Mutating an antibody against a helical face of ribosomal protein L29

A phenylalanine on the side of a helix, with aromatic antibody side chains gathered around it, was the landmark of this binding site. It belonged to the 50S ribosomal protein L29 of Nitrosopumilus sp., and the binder was an antibody Fv. Every structure and every verdict on binding here came from computation, with no experimental measurement behind it.

Target sequence: MNKDNYNGILGQLKAIREKMKKQLEEHFQELSANPTPKRRQKLDLKVALIREALADNYKMIEKEKNKHDNE

Starting Fv: VH: QVQLKESGPGLVAPSQSLSITCTVSGFSLTSNSVHWVRQPPGKGLEWLGMMSSDGSTSYNSALKSRLSISKDNSKSQVFLKMNSLQTDDTAMYYCASPNIYIYGGLAYWGQGTSVTVSS VL: DIVMTQSPSSLAMSVGQKVTMNCKSSQSLLSERLDFDQLAWYQQKPGQSPKLLIYFAKYRYSGVPDRFIGSGSGTDFTLTISSVEAEDLADYFCQQSKNGISTFGGGTKVEIK

Structure prediction before any mutation:
Amino acid sequence: MNKDNYNGILGQLKAIREKMKKQLEEHFQELSANPTPKRRQKLDLKVALIREALADNYKMIEKEKNKHDNE
Amino acid sequence: QVQLKESGPGLVAPSQSLSITCTVSGFSLTSNSVHWVRQPPGKGLEWLGMMSSDGSTSYNSALKSRLSISKDNSKSQVFLKMNSLQTDDTAMYYCASPNIYIYGGLAYWGQGTSVTVSS
Amino acid sequence: DIVMTQSPSSLAMSVGQKVTMNCKSSQSLLSERLDFDQLAWYQQKPGQSPKLLIYFAKYRYSGVPDRFIGSGSGTDFTLTISSVEAEDLADYFCQQSKNGISTFGGGTKVEIK
Repeated sequence: MNKDNYNGILGQLKAIREKMKKQLEEHFQELSANPTPKRRQKLDLKVALIREALADNYKMIEKEKNKHDNE
Repeated sequence: QVQLKESGPGLVAPSQSLSITCTVSGFSLTSNSVHWVRQPPGKGLEWLGMMSSDGSTSYNSALKSRLSISKDNSKSQVFLKMNSLQTDDTAMYYCASPNIYIYGGLAYWGQGTSVTVSS
Repeated sequence: DIVMTQSPSSLAMSVGQKVTMNCKSSQSLLSERLDFDQLAWYQQKPGQSPKLLIYFAKYRYSGVPDRFIGSGSGTDFTLTISSVEAEDLADYFCQQSKNGISTFGGGTKVEIK
């Protein structure tokens, strides 16, 4: 990959990131509406999984930036 | 149920050291962080530092030279030590933890332990 | 270090009125890692421990009434109580948690006339 492909790979990673952020926002909004204990437990697990995916996505974005910097 | 409880000496002489223990239940210290916060009488909240799940620490930069936070995972205890106490260190001392799924704020607080620094 | 400035330092309101208080940070609180503002709001009633009201600037924590509304982003944040009740007599604090070192604002004391 080269610098000319920035909007390709980095663009895709950032779009995935925006989708995950929107999913978290929807879950946070549902949590604020005082769901049942069973639904809250399910939402808590979904939130935890998406937080991990966001952290991984951030690492992938930083790695892709470093590839372009080292070219 | 998540619970935190502070236990401290109550009264400490100036220039001495403070040691406070936070005992937690309802989560493992390997899965969550514990924060220390104090509040002088009639004043605001001051963050002192934290113990992360992985054993790393961070401290209030103005107090860092006098603070040490440690833990014993098997006893579910976190320890705050503060050296060279003066009368303006008189405060309520709290331990607190975030919700382990969200991590957006300190969701769980102990009742606090009062520490008075006086001769 | 990130400086947190809260205003006003105190206010008095009648039941049913709208309460607005502000928190300003010296730096953006948006986490690059998580893409959420690392700002929380707390309520502390007399003689009690603080209680988490709002996380990530705008989401109510479990059990918090919907009259509590967090808003703002970056460096400017607002807590609104849409129709204040007598039980809302408390001190309110914002807290930043960006980059592993945390800071509280100086607080806003809310009194009921």

Residues were numbered sequentially along each chain, not by an antibody convention. The light chain surrounded target Phe28 with Phe36, Tyr55, Phe56 and Tyr59, while its CDR-L1 loop reached target Arg17, Lys21 and Tyr58. The heavy-chain CDR-H3 loop lay against target Asp44 and Arg51. Each mutant was made from, and compared with, the best design so far, called the reference.

The first mutation was light-chain F36K, in CDR-L1, where the phenylalanine packed against target Lys21, Leu24, Glu25 and Phe28. The mutant was expected to be a much weaker binder, and no reliable complex could be modelled. A flexible, charged lysine was probably a poor substitute for a broad ring on this partly hydrophobic surface.

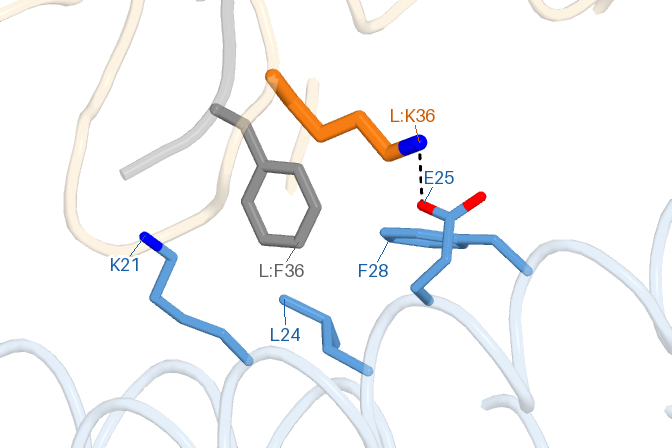
Light-chain F36K, with the old side chain in gray, the new one in orange, and target Lys21, Leu24, Glu25 and Phe28 in blue. These views use one predicted model apiece and draw its polar contacts as dashes; the discussion ignores those that don't recur across predictions.

Heavy-chain Y101Q replaced a CDR-H3 tyrosine that rested on target Asp44 and made a backbone hydrogen bond with Arg51. This was computed to be strongly unfavorable. The binding mode became uncertain, suggesting that the ring helped seat the loop in a way glutamine could not.

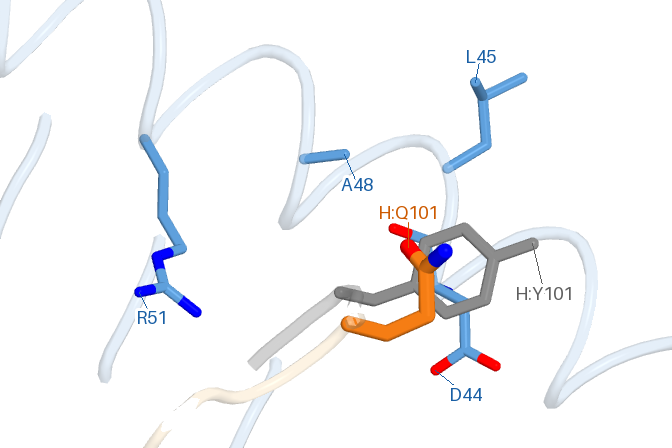
Heavy-chain Y101Q with target Asp44, Leu45, Ala48 and Arg51.

Heavy-chain Y103K was combined with light-chain L34I. The tyrosine only grazed target Arg51, and the leucine only grazed target Arg17 and Leu54. Expected to be a stronger binder, the double mutant became the reference. Ile34 now packed on Leu54 and Lys103 on Arg51, although light-chain Asp35 lost a backbone hydrogen bond with target Lys21. Closer packing may have outweighed the repulsion between lysine and arginine, but neither mutation could be credited alone.

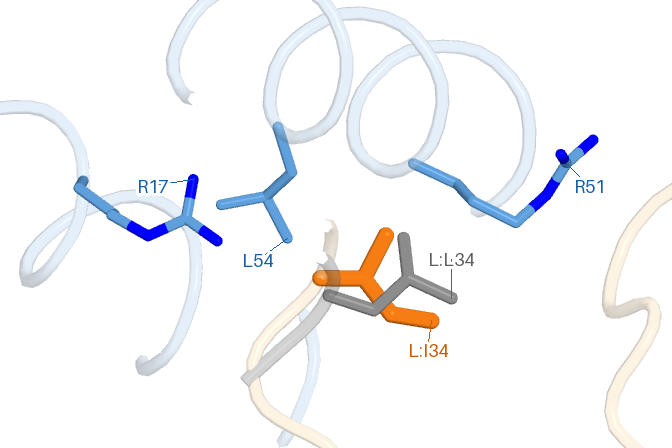
Light-chain L34I with target Arg17, Arg51 and Leu54.

Light-chain I34V then shortened the isoleucine lying against target Leu54. The computed effect was unfavorable. Valine merely brushed Arg17 and Leu54, so it apparently kept the branched shape without the necessary reach.

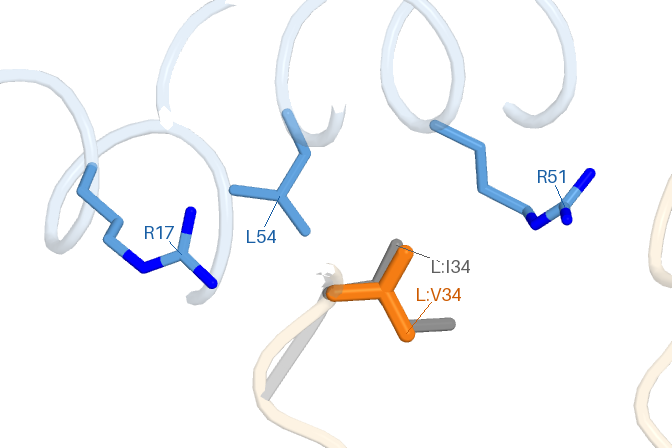
Light-chain I34V with target Arg17, Arg51 and Leu54.

Light-chain R33P and D35G were introduced together. Arg33 packed on target Tyr58 and had a backbone hydrogen bond with Arg17, while Asp35 packed on target Lys21 and formed a salt bridge with it, close to the like charge of Glu18. A much weaker binder was expected, and the Fv could not be placed with confidence. Proline restricts a backbone and glycine loosens it, so the pair may have reshaped CDR-L1 as well as removing its side-chain contacts.

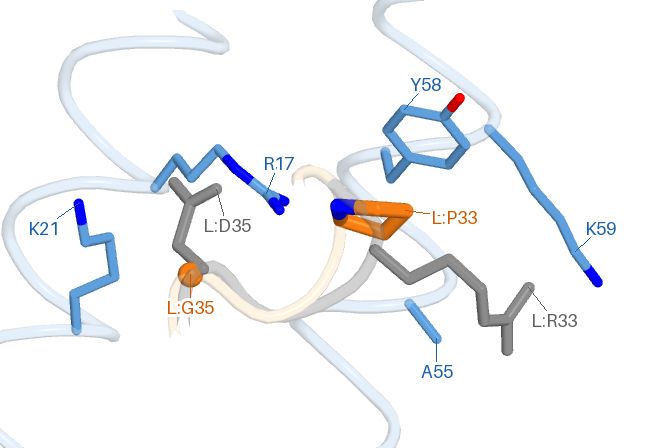
Light-chain R33P and D35G, overlaid on the earlier pose, with target Arg17, Lys21, Ala55, Tyr58 and Lys59.

In CDR-H3, heavy-chain I102T altered an isoleucine that packed on target Leu31. The mutation was computed to be unfavorable. Threonine lay against Phe28 instead, and the smaller, more polar side chain probably gave up useful hydrophobic contact with Leu31.

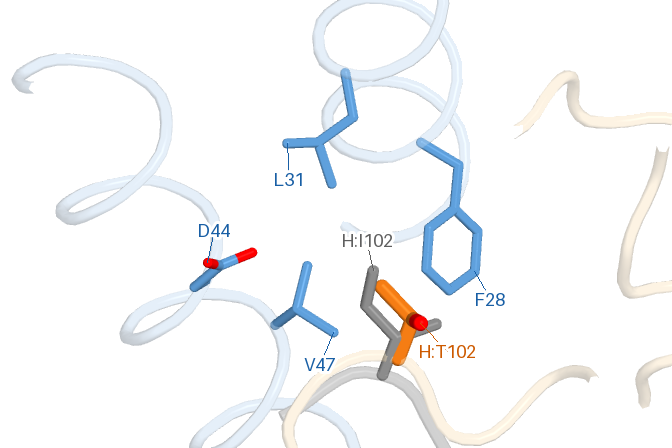
Heavy-chain I102T with target Phe28, Leu31, Asp44 and Val47.

Light-chain R33H put a histidine in place of the arginine that engaged target Arg17 and Tyr58. The computation found this strongly unfavorable and gave no dependable pose. A short, largely neutral ring presumably could not lie along Tyr58 as the long arginine had.

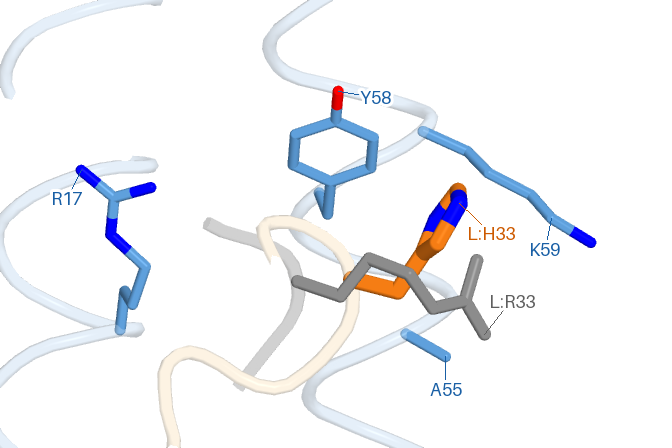
Light-chain R33H with target Arg17, Ala55, Tyr58 and Lys59.

Heavy-chain I102L exchanged the isoleucine on target Leu31 for its isomer. The mutant was expected to be a weaker binder. Leucine packed on Phe28 and Val47 but, like threonine, left Leu31. Since size and hydrophobicity were unchanged, the direction in which the side chain extended seemed to matter.

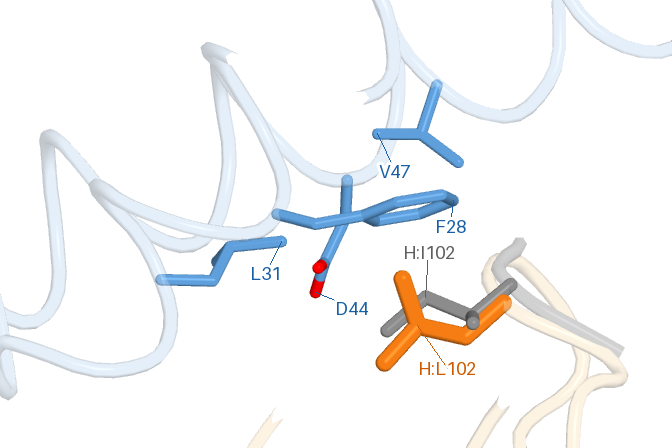
Heavy-chain I102L with target Phe28, Leu31, Asp44 and Val47.

Light-chain I34L and D35N changed both the isoleucine on target Leu54 and the aspartate paired with target Lys21. Together they were computed to be strongly unfavorable, leaving no trustworthy model of the complex. Asparagine could not form the salt bridge, and leucine had packed loosely here before, but these modest changes did not readily explain so large an effect.

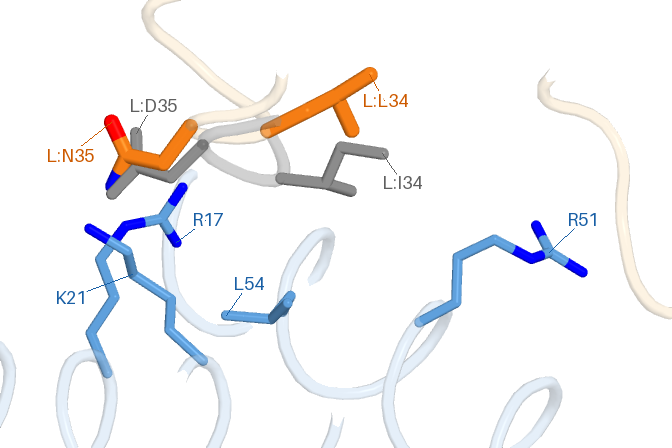
Light-chain I34L and D35N, overlaid on the earlier pose, with target Arg17, Lys21, Arg51 and Leu54.

Light-chain D35G was next made alone, removing the side chain that bridged to target Lys21 near Glu18. Its computed effect was about neutral, and the reference was retained. Glycine scarcely reached Lys21, light-chain Glu32 and Arg33 lost their backbone hydrogen bonds with target Arg17, and Glu32 left Tyr58. The salt bridge therefore appeared dispensable, perhaps because repulsion from Glu18 had offset it. The result also pointed to the proline, alone or with glycine, as the problem in the earlier pair.

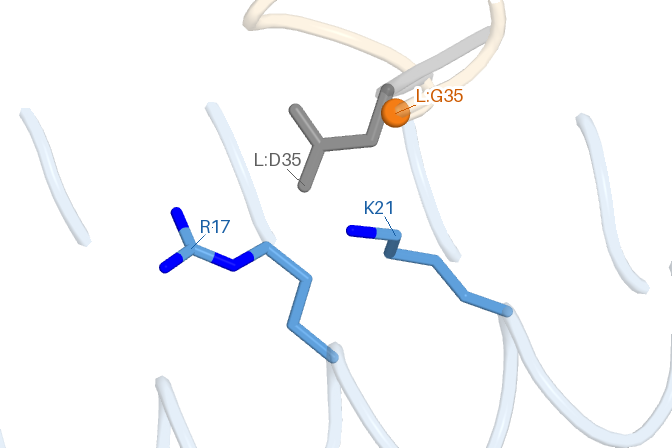
Light-chain D35G with target Arg17 and Lys21.

Heavy-chain I102Q was paired with light-chain F36W, replacing the isoleucine on target Leu31 and the phenylalanine on target Leu24, Glu25 and Phe28. This mutant was expected to be a far weaker binder, and its position on the target was unresolved. Glutamine brought polarity to a hydrophobic contact and tryptophan may have been too bulky, so either could have been responsible.

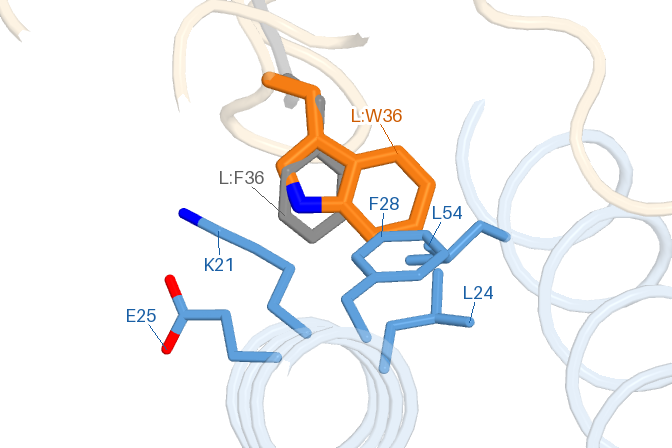
Light-chain F36W, overlaid on the earlier pose, with target Lys21, Leu24, Glu25, Phe28 and Leu54.

Light-chain I34F and Y55V enlarged the residue on target Leu54 and shrank a framework residue on target Phe28. The combination was computed to be unfavorable. Phe34 spread across Leu24, Arg51 and Leu54, whereas Val55 made no lasting contact. Heavy-chain Ile102 gained packing on target Phe28, Asp44 and Val47, and heavy-chain Lys103 was no longer close to the charge of Arg51. These apparent gains may have failed to repay the loss of the tyrosine ring, though the two mutations were not separated.

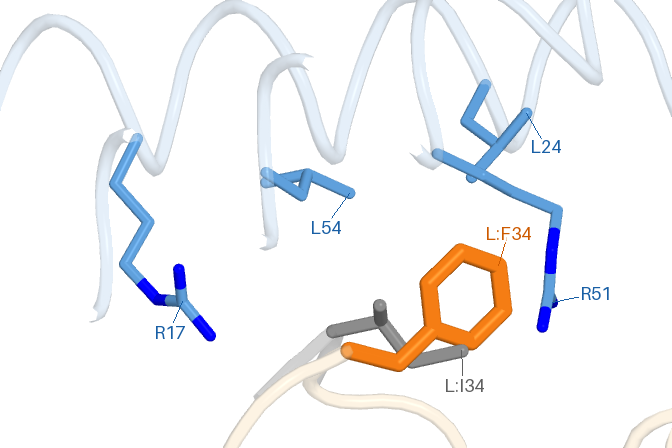
Light-chain I34F with target Arg17, Leu24, Arg51 and Leu54.

Heavy-chain Y101F removed the hydroxyl from a ring that, in this reference, packed on target Asp44, Leu45 and Ala48, with a backbone hydrogen bond to Arg51. The mutation was computed to be favorable and was carried forward. Phenylalanine kept the same contacts, so they did not explain the gain. Possibly the hydroxyl had been costly to bury beside Leu45 and Ala48.

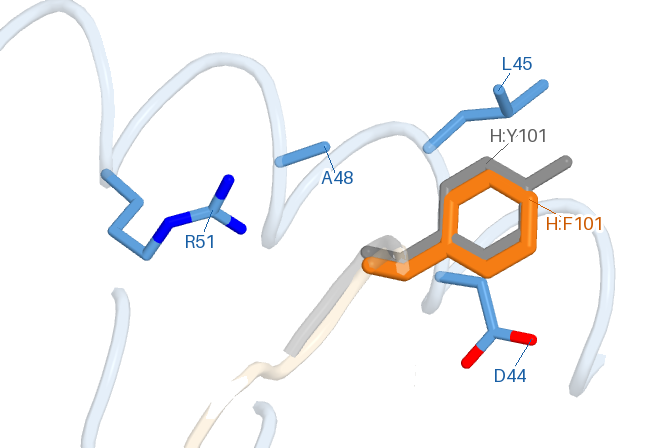
Heavy-chain Y101F with target Asp44, Leu45, Ala48 and Arg51.

Heavy-chain F101Y and I102M changed the ring on target Asp44, Leu45 and Ala48 together with its neighbor on Leu31. A weaker binder was expected. Tyrosine kept Asp44 and the bond to Arg51 but lost Leu45 and Ala48, and methionine made only glancing contact with Phe28, Val47 and Arg51. Looser packing at both positions may have contributed.

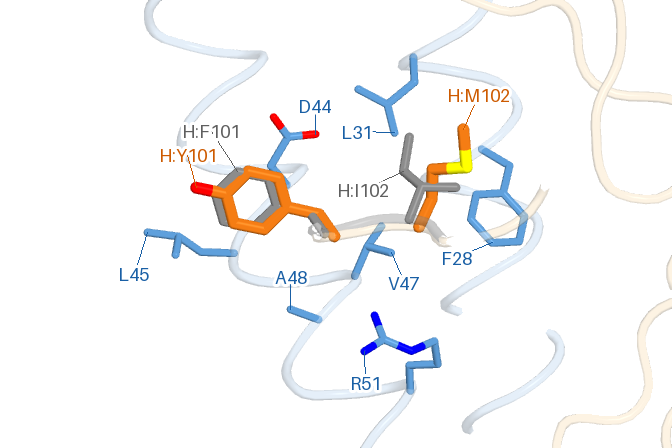
Heavy-chain F101Y and I102M with target Phe28, Leu31, Asp44, Leu45, Val47, Ala48 and Arg51.

Light-chain R33P and D35G were tried again, now with heavy-chain Phe101 present. Arg33 still engaged target Arg17 and Tyr58, and Asp35 held Lys21 through packing, a salt bridge and a backbone hydrogen bond. The pair was computed to be unfavorable, though less severely than before. Pro33 packed on Ala55 and Tyr58, Gly35 hardly met Lys21, and the backbone bonds to Arg17 disappeared. Light-chain Ile34 shifted from target Leu54 to Leu24 and Arg51, and light-chain Phe36 left Lys21, suggesting that the loop had settled into a poorer fit.

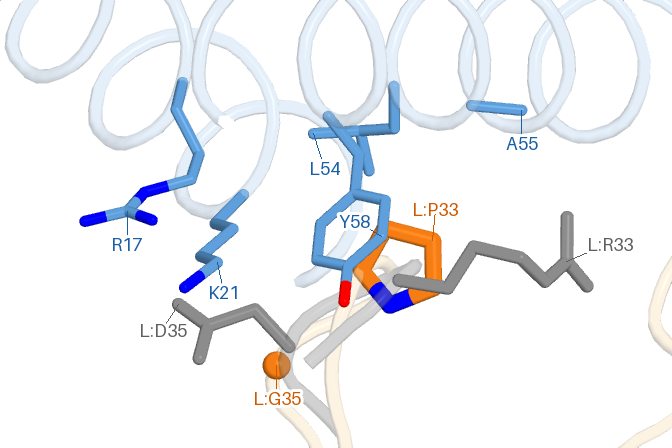
Light-chain R33P and D35G with target Arg17, Lys21, Leu54, Ala55 and Tyr58.

Heavy-chain F101Y was combined with light-chain Y55T, affecting the ring on target Asp44, Leu45 and Ala48 and the ring on target Phe28. The mutant was expected to be a much weaker binder. Tyr101 preserved the packing but lacked the backbone hydrogen bond with Arg51, and Thr55 had no steady contact. As with Val55, uncovering part of Phe28 was a plausible cost, here added to the reversal of a favorable mutation.

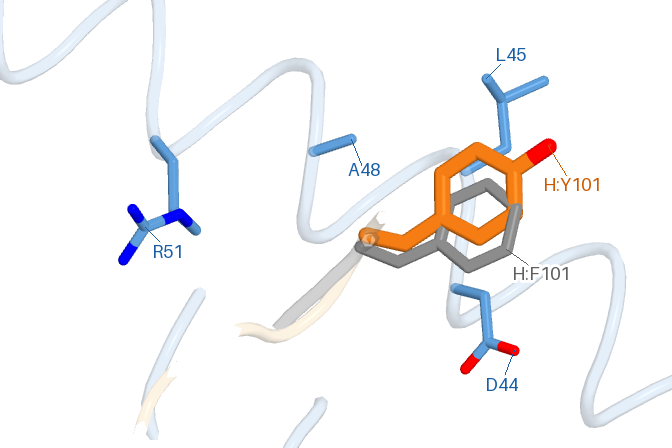
Heavy-chain F101Y with target Asp44, Leu45, Ala48 and Arg51.

Heavy-chain I102R and light-chain D35L replaced the isoleucine on target Leu31 and the aspartate between target Lys21 and Glu18. The pair was computed to be favorable, and this mutant became the reference. Arg102 kept Leu31 while packing on Asp44 and forming a salt bridge with it, despite the nearby positive charge of target Arg40. Leu35 packed on Arg17, Lys21 and Leu54. Meanwhile light-chain Glu32, Ile34 and Phe36 lost their packing on Tyr58, Leu54 and Lys21, respectively. Arginine probably offered both a nonpolar stem and a well-placed charge, and leucine could use the nonpolar stems of the target's basic residues, but their separate contributions were unknown.

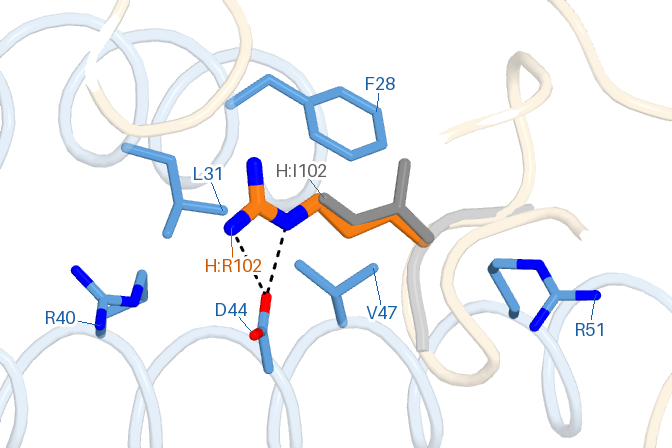
Heavy-chain I102R with target Phe28, Leu31, Arg40, Asp44, Val47 and Arg51.

Heavy-chain R102K and light-chain E32D each conserved a charge. The arginine lay on target Leu31 and bridged to Asp44, and the glutamate had a backbone hydrogen bond with target Arg17. The result was expected to be a weaker binder. Asp32 kept its bond and Lys102 kept the salt bridge, but the lysine no longer packed on Leu31 or Asp44. Heavy-chain Phe101 also lost Leu45 and its bond with Arg51, while heavy-chain Lys103 drew away from that arginine's charge. Charge alone seemed insufficient to hold CDR-H3 in place, although a role for E32D could not be excluded.

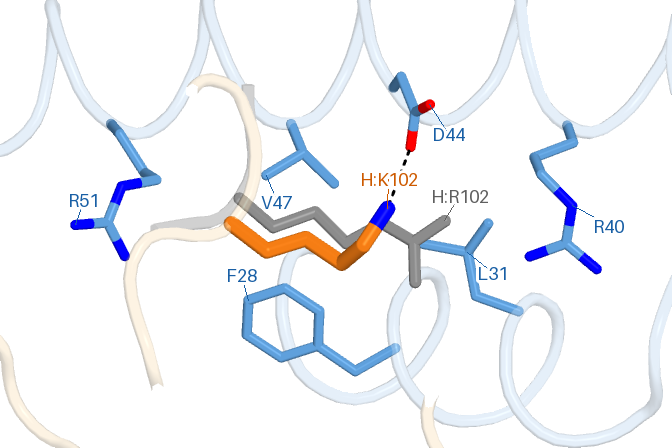
Heavy-chain R102K with target Phe28, Leu31, Arg40, Asp44, Val47 and Arg51.

The best design overall carried heavy-chain Y101F, I102R and Y103K with light-chain L34I and D35L. Its interface was modelled with confidence, and it was expected to be a far stronger binder than the starting Fv.

Final Fv: VH: QVQLKESGPGLVAPSQSLSITCTVSGFSLTSNSVHWVRQPPGKGLEWLGMMSSDGSTSYNSALKSRLSISKDNSKSQVFLKMNSLQTDDTAMYYCASPNIFRKGGLAYWGQGTSVTVSS VL: DIVMTQSPSSLAMSVGQKVTMNCKSSQSLLSERILFDQLAWYQQKPGQSPKLLIYFAKYRYSGVPDRFIGSGSGTDFTLTISSVEAEDLADYFCQQSKNGISTFGGGTKVEIK

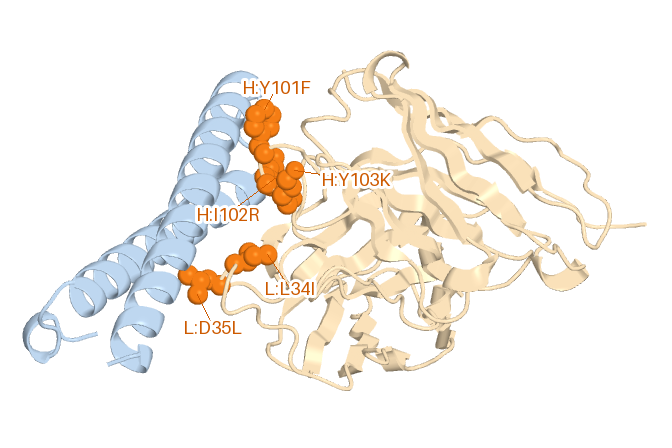
The final complex, with the target in pale blue, the Fv in pale orange and the side chains that differ from the start as orange spheres.

The predictions favored aromatic cover around target Phe28, supplied by light-chain Phe36, Tyr55, Phe56 and Tyr59. They favored phenylalanine over tyrosine at heavy-chain position 101, against target Asp44, Leu45 and Ala48, and a side chain at position 102 that reached target Leu31, with arginine also pairing with Asp44 in the best design. In CDR-L1 they favored Arg33 on target Tyr58 and an aliphatic side chain on target Leu54, first from Ile34 and later from Leu35. Leu35 and heavy-chain Lys103, which lay on target Arg51, were supported only as members of pairs.

The predictions argued against lysine at light-chain position 36, glutamine at heavy-chain position 101, and histidine at light-chain position 33. With less certainty, because other mutations accompanied them, they also disfavored proline at light-chain position 33, tryptophan at 36 and small residues at 55. For all its surface charge, this target appeared to reward close packing most: the salt bridge to Lys21 could be given up, whereas every mutant whose heavy-chain residue 102 was seen to leave Leu31 was computed to be unfavorable.